# Side-chain swaps in a minibinder against ribonuclease VapC

The starting design is a helical minibinder of 93 residues that sits against ribonuclease VapC from Actinomycetota, mainly through its first and fourth helices. All structures and outcomes here are computed predictions about the interface, not measurements.

Target sequence: MIVFDTGPIVAAATANDQYFHAASELFTGLRLAGRRLLLPATVSAEVGYLLSARVSPQVEVQFLRGVADGAFELVDLTRADYRRMAELTEQYIDMPLGTTDASVIALAERLDITEIATLDRRHFTAVRPRHLEAFTLLPERL

Starting design: SSLNRFAALLAFGLFDPEEVAKIAKKVKKEKKKKDKKLSKKTKKKIKKLKKKMEKKIDEELEKMDLSDEEKEKIKKSMIKYLKKHFKKLEKVN

The two are predicted to dock like this:
Amino acid sequence: MIVFDTGPIVAAATANDQYFHAASELFTGLRLAGRRLLLPATVSAEVGYLLSARVSPQVEVQFLRGVADGAFELVDLTRADYRRMAELTEQYIDMPLGTTDASVIALAERLDITEIATLDRRHFTAVRPRHLEAFTLLPERL
Amino acid sequence: SSLNRFAALLAFGLFDPEEVAKIAKKVKKEKKKKDKKLSKKTKKKIKKLKKKMEKKIDEELEKMDLSDEEKEKIKKSMIKYLKKHFKKLEKVN
């Protein structure tokens, strides 16, 4: 299972994004490999906002329909996840760690996930999760 | 723009995730066998998946306000991109 951050999703829907090709190759490769792509509900909301604001409402509709059709496994956050997110946000307050990034980490810890899809390598290499020494970040190179 | 709608199709709408997952699981099992050869049934399912995706690309391009030249350029790029990834899924002899 792979937990998705916002960056790869928005980049894959934005043809002139500097990371468009890397994000598109990641998605196509993972889907053809039959990998399970987890979408935190927090990330889905941020993607929706950014697609409407930066790309177009039509692309946002395509994303929402894709989620409804099972393009991702949508995952809700629990009250325990929010307690963990508060701890992480406090621990990394000077970085800072965003609420969405904190939710990705909390969910990965709860589900024992090692792989994060993100374009924000700096934040995710700096954070030390509880369940392993370091995340494996996808794509491996930007 | 039409390019962004097409990028979103590739990212969120081109693949049937349940069908792809079933095929990928069969490929993984068959690659673990002694001869590592894909069965005819599995190869046929992959070919059907490719044709379904190409048909979906054509259908979405027809909805776009683009010239025939622009549509053909986008189609060629997407088919080349998918072909690269399907080769990774299938062993090429």

Binder helix 1 lays N4, R5, A7, A8, A11 and F12 across a largely nonpolar surface that includes target I9, A13, F20, V55, V59, F63 and F72. Binder F15, in the following loop, rests on target R31 and L32, while P17 and A24 of binder helix 2 touch target G70 and A33. Helix 4 brings binder Y81, K84, H85 and F86 alongside the target helix bearing S24, E25, T28 and L32.

Each variant is made from and compared with the current lead, which at first is the starting design.

1. Introduced into the binder, N4L gives a predicted affinity that is severely compromised. In helix 1, binder N4 hydrogen-bonds to the backbone of target A15 and leans on target V55. Leucine is similar in size but has no amide to make that bond, which may be why the variant cannot be placed reliably on the target.

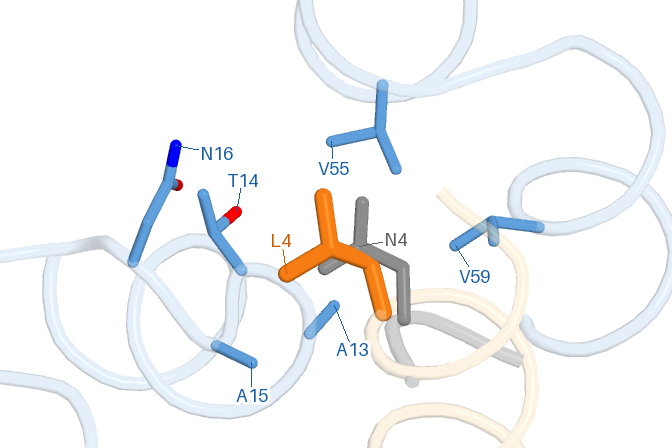
The N4L swap near target A15 and V55, with the old side chain in gray, the new one in orange and target residues in blue. Throughout, dashed lines are the polar contacts of just the one model drawn; the text goes by what most predictions agree on, which may be fewer bonds.

2. After L9N, the binder is predicted to bind much more loosely. Either residue at this helix 1 position only grazes target Q62. Elsewhere, binder F15 loses target R31 and L32, although new contacts appear, including binder M78 with target F20. Asparagine is a poor helix former, so the cost may come indirectly, from a disturbed helix 1.

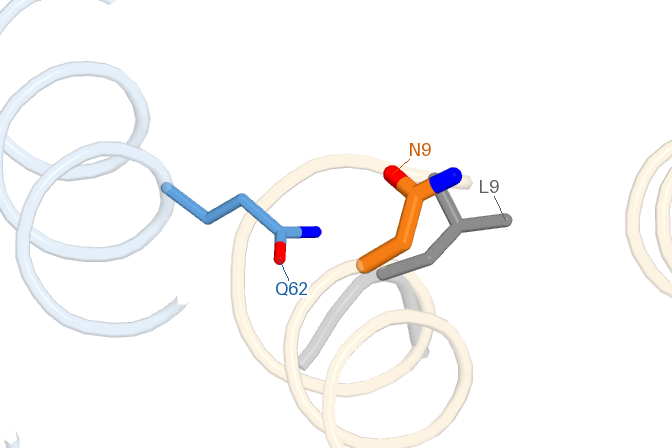
The L9N swap beside target Q62.

3. The A11Y mutation sharply compromises modelled affinity for the target. Binder A11, in helix 1, hydrogen-bonds to target R31 through its backbone. Tyrosine keeps that bond, adds one to target S24 and touches target F27, but binder R5, A7 and A8 lose contacts with target Q62, A13 and V59, respectively. The large ring seems to gain its own contacts by unseating the rest of the helix.

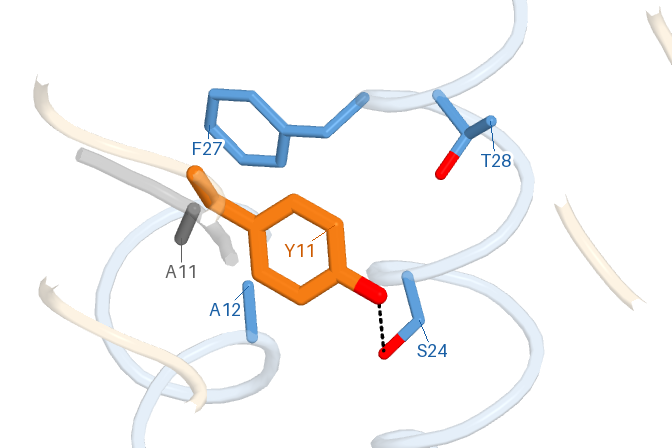
The A11Y swap with target A12, S24, F27 and T28.

4. With F12V in place, the binder is expected to bind the target far more loosely. Binder F12 reaches from helix 1 into a hydrophobic cluster of target I9, A13, F63 and F72. With valine, no dependable bound arrangement emerges. A short, branched side chain probably cannot fill the space the ring occupies, even though it too is nonpolar.

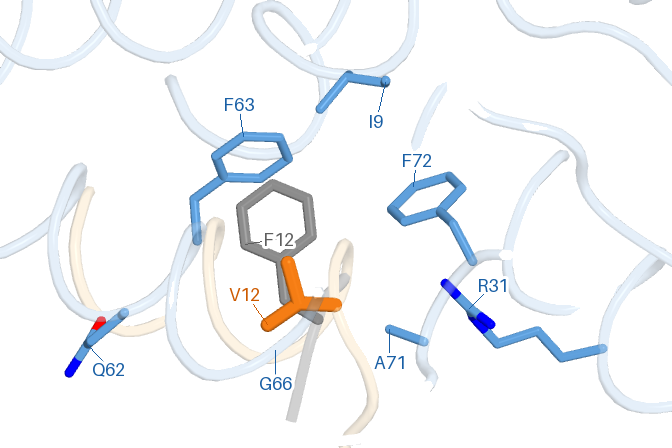
The F12V swap among target I9, F63 and F72.

5. Introducing A11S gives a much weaker computed affinity. Serine preserves the backbone bond to target R31 and adds a hydrogen bond to the backbone of target A12, so the contacts do not explain the loss. One possibility is that stripping water from a hydroxyl in this snug site costs more than the new bond repays.

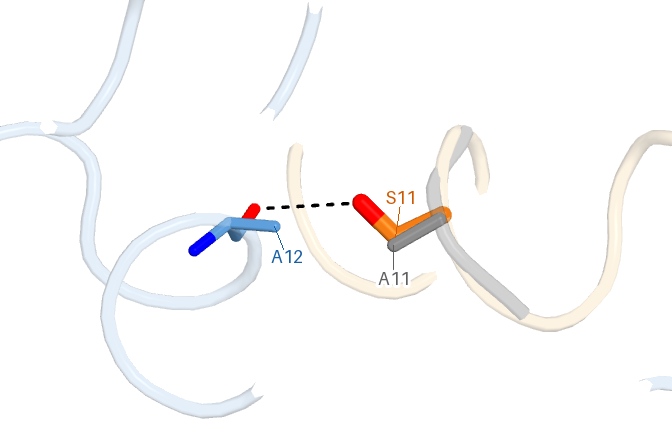
The A11S swap next to target A12.

6. After H85R, the binder is expected to bind more loosely. In helix 4, binder H85 lies against target E25, T28 and L32. Arginine forms a salt bridge with E25 and keeps T28 but gives up L32, and binder Y81 no longer rests on target S24. An added charge pair on a flexible side chain apparently does not replace the fit of the compact ring.

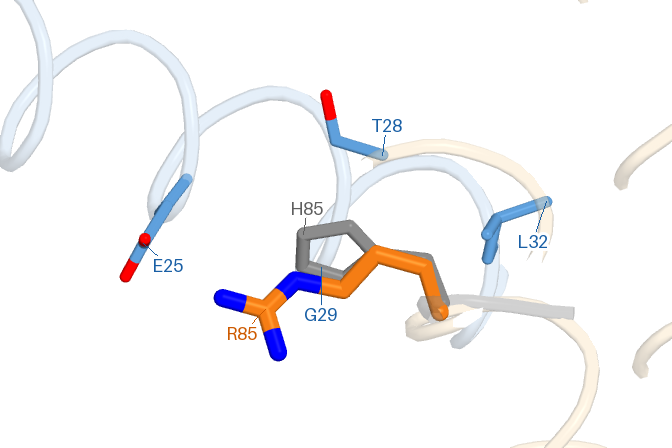
The H85R swap facing target E25, T28 and L32.

7. The N4I mutation is predicted to compromise affinity heavily. Like leucine, isoleucine cannot reproduce the side-chain hydrogen bond to the backbone of target A15, and again the complex has no trustworthy model. The two swaps suggest that nonpolar contact with target V55 is not enough at this position.

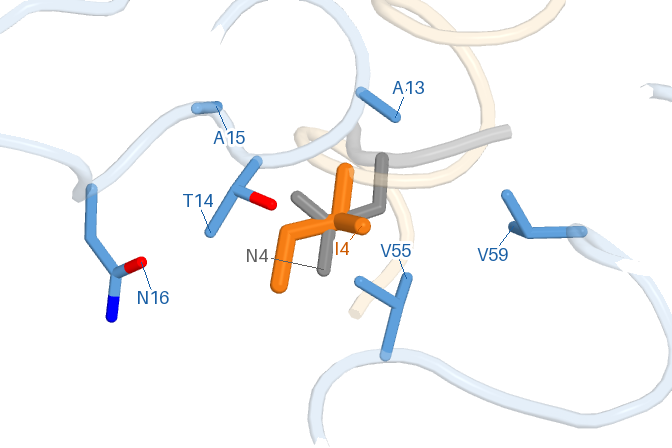
The N4I swap near target A15, V55 and V59.

8. Once it carries A7F, the binder is modelled to bind far more loosely. Binder A7, in helix 1, fits against target A13 and F20, whereas phenylalanine touches target A15 and F20. Farther off, binder F15 loses target L32 and binder Y81 loses target S24. Some new contacts form, but the extra bulk appears to shift the binder out of its original seat.

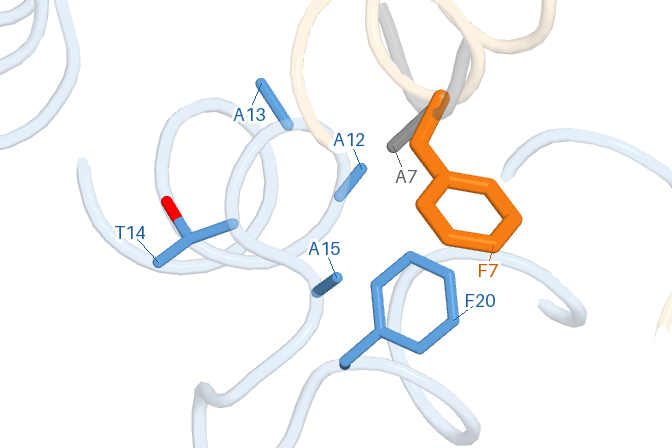
The A7F swap with target A13, A15 and F20.

9. Placed in the loop after binder helix 1, F15Q gives a reduced predicted affinity. Phenylalanine covers target R31 and L32, while glutamine keeps R31 and turns toward target G70 and A71. Binder P17 loses target G70, and binder E60 comes close to the like-charged target D69. Both the lost hydrophobic contact and this repulsion may contribute.

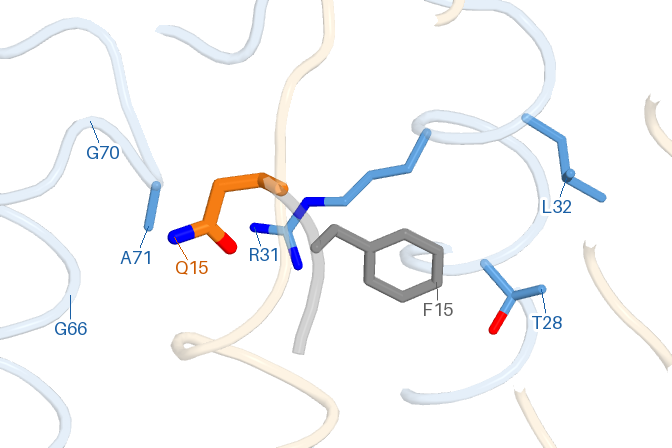
The F15Q swap among target R31, L32, G70 and A71.

10. After R5A, the binder is predicted to hold the target more loosely. In helix 1, binder R5 makes a backbone hydrogen bond to target Q62 and also lies against that residue. Alanine retains only the bond, and binder Y81 loses its packing with target T28. The long side chain seems to supply useful contact that a methyl group cannot.

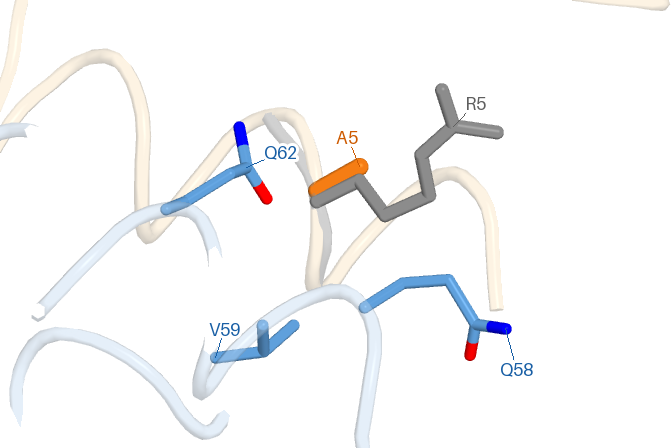
The R5A swap beside target Q58, V59 and Q62.

11. The A11G mutation greatly compromises expected affinity. Glycine could in principle make the same backbone bond to target R31, yet the binder finds no convincing placement. Removing the methyl group probably loosens helix 1 and leaves a small gap. Taken with tyrosine and serine, this points to a need for a small, nonpolar, helix-favoring residue.

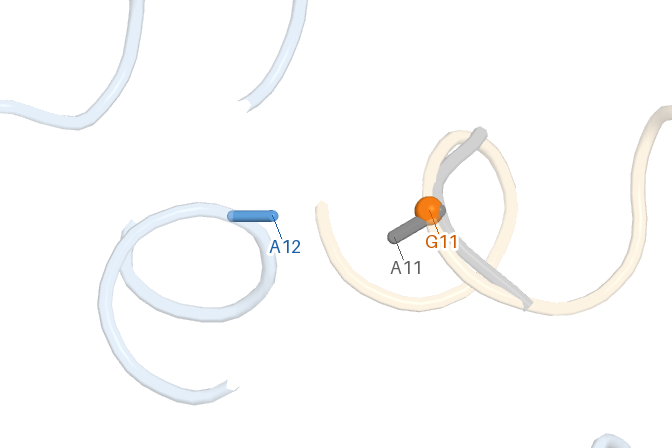
The A11G swap next to target A12.

12. With F15S in place, the binder is predicted to bind far more loosely. The ring that rests on target R31 and L32 is gone, and the binder's position becomes uncertain. Glutamine at least reaches R31, so the larger penalty for serine plausibly reflects a side chain that is short as well as polar.

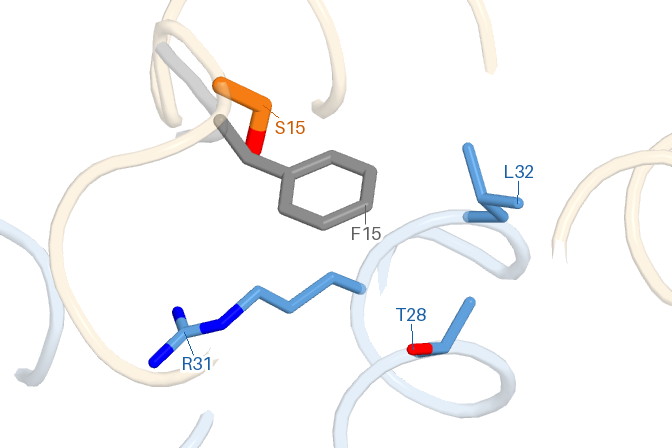
The F15S swap with target T28, R31 and L32.

13. Introduced into the binder, K34P gives a predicted affinity that is improved. Neither lysine nor proline at this loop position makes lasting contact with the target, and binder Y81 loses its packing against target S24, so the contacts offer no explanation. Proline restricts the backbone and may steady the loop and the helices it connects. This variant becomes the current lead.

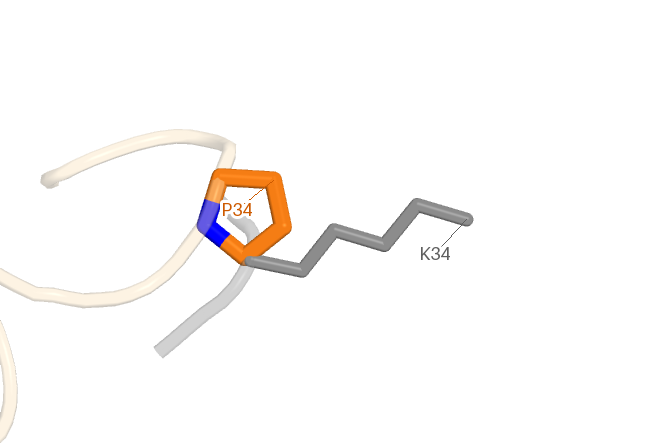
The K34P swap, with no target residue close enough to be drawn.

14. After Y81H, the binder is predicted to bind tighter. In the current lead, Y81 of helix 4 hydrogen-bonds to target T28 and to the backbone of target S24 and E25. Histidine nestles against all three and hydrogen-bonds to E25 and T28. The smaller ring, whose nitrogens can donate or accept hydrogen bonds, seems better matched to this polar patch. The current lead now carries K34P/Y81H.

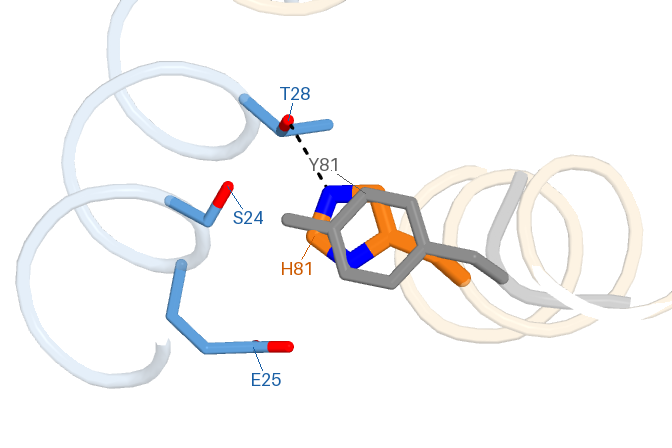
The Y81H swap facing target S24, E25 and T28.

15. The H85M mutation strongly compromises computed affinity. In the current lead, binder H85 hydrogen-bonds to target E25 and lies against both E25 and T28. Methionine keeps only T28, and binder H81 also loses its bond to E25. The two histidines may form a shared polar network around the glutamate, which a nonpolar side chain cannot sustain.

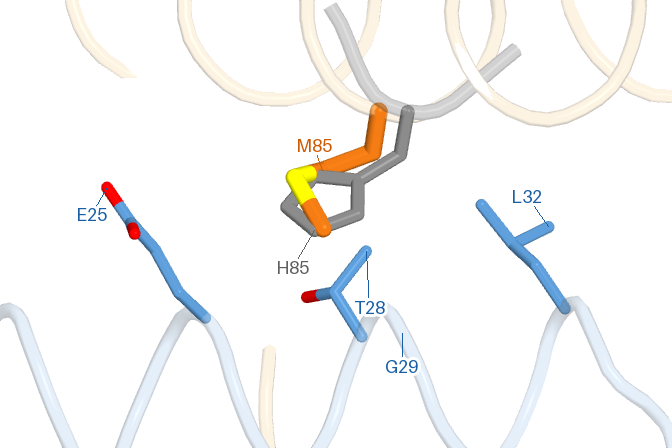
The H85M swap near target E25, T28 and L32.

16. Once it carries L3E, the binder is expected to bind the target about as before. Near the start of helix 1, leucine and glutamate alike only brush target A15. Tolerance of such different chemistry suggests an exposed position at the rim of the interface. The swap is not carried forward.

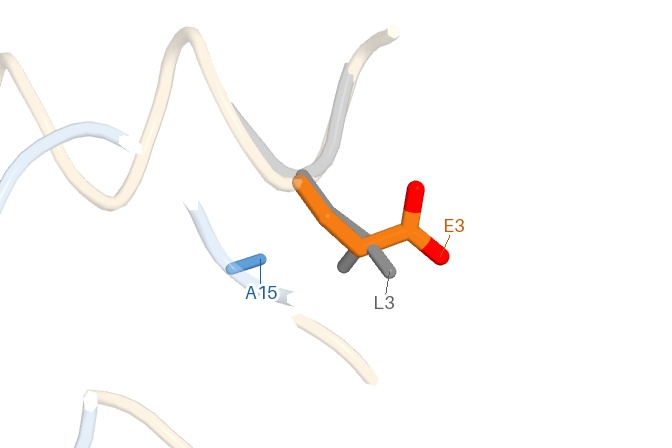
The L3E swap beside target A15.

17. Introducing R5E gives a far weaker modelled affinity. Glutamate keeps the backbone bond to target Q62 and gains contact with target Q58, but binder A24 loses target A33 and binder H81 loses target S24. Since alanine is also unfavorable here, arginine's length or positive charge may help position the binder, although it shows no salt bridge to the target.

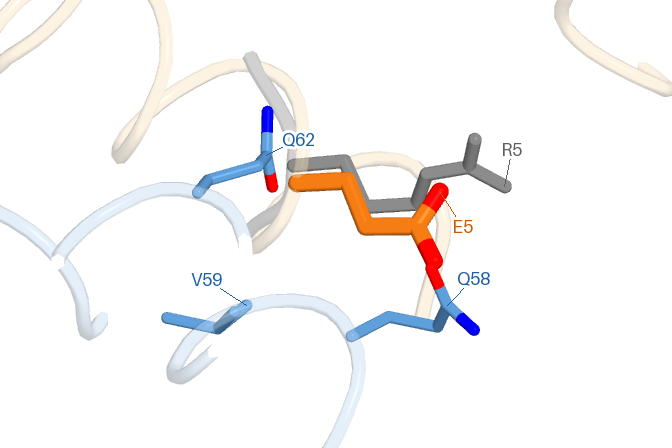
The R5E swap with target Q58, V59 and Q62.

18. After F12V, this time on the K34P/Y81H lead, the binder is again expected to bind much more loosely. Phenylalanine still sits among target I9, A13, F63 and F72, and valine again leaves the binding mode unresolved. The gains made elsewhere do not appear to lessen the need for this ring.

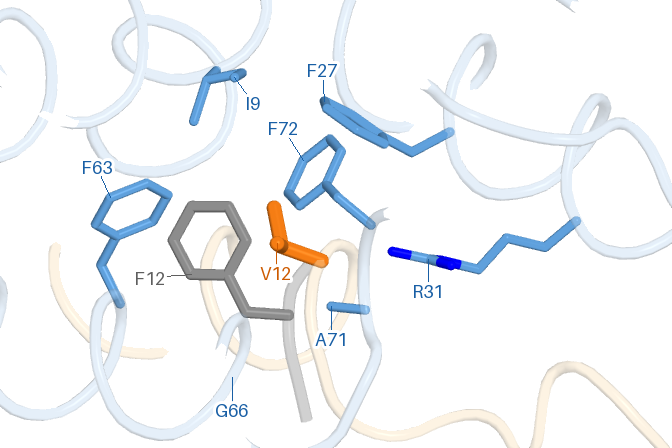
The F12V swap among target I9, F27, F63 and F72.

19. The M53L mutation leaves predicted affinity essentially unchanged. This position lies in binder helix 3, and neither residue touches the target consistently. Exchanging one medium-sized hydrophobic side chain for another probably preserves the fold. The current lead keeps its methionine.

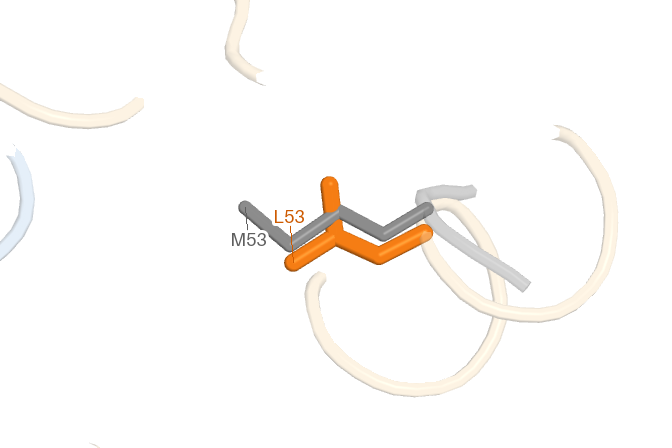
The M53L swap, with no target residue near enough to be shown.

The best design overall is K34P/Y81H. It is predicted to bind far better than the starting design, and its interface is modelled with confidence.

Final design: SSLNRFAALLAFGLFDPEEVAKIAKKVKKEKKKPDKKLSKKTKKKIKKLKKKMEKKIDEELEKMDLSDEEKEKIKKSMIKHLKKHFKKLEKVN

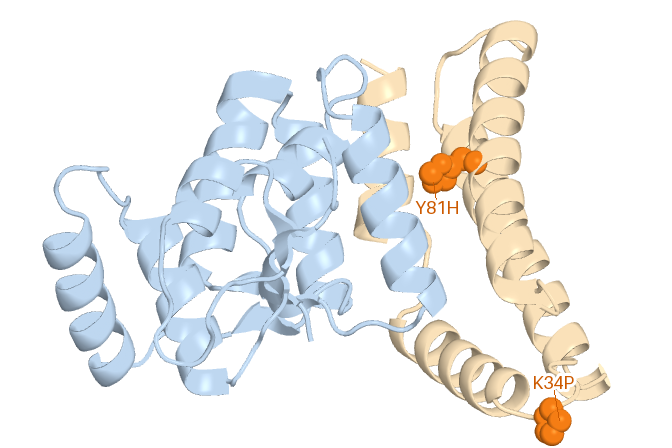
The whole final complex, with the target in pale blue, the binder in pale orange and the side chains changed by K34P/Y81H as orange spheres.

For this target, the predictions favor a closely seated helix 1 with two anchors. Binder F12 supplies a large aromatic ring for target I9, A13, F63 and F72, and binder N4 supplies an amide for the backbone of target A15. Between them, binder position 7 does better small, position 11 prefers alanine to larger, smaller or more polar alternatives, and position 5 prefers arginine to alanine or glutamate. Binder L9 is worth keeping despite its minimal target contact, and position 15 favors a large hydrophobic ring over target R31 and L32.

On helix 4, the predictions favor compact, hydrogen-bonding histidines at binder positions 81 and 85, facing target E25 and T28. The neighboring salt bridge from binder K84 to target E25 and the contact of binder F86 with target L32 persist, though no swap tests them. Away from the interface, proline is favored at binder position 34, while positions 3 and 53 tolerate the swaps tried. The changes to avoid are shrinking F12 or F15, crowding the alanines of helix 1, and making N4 or H85 nonpolar. An extra hydrogen bond or salt bridge is not in itself a sign of better predicted binding, so each swap is best judged by how the whole interface responds.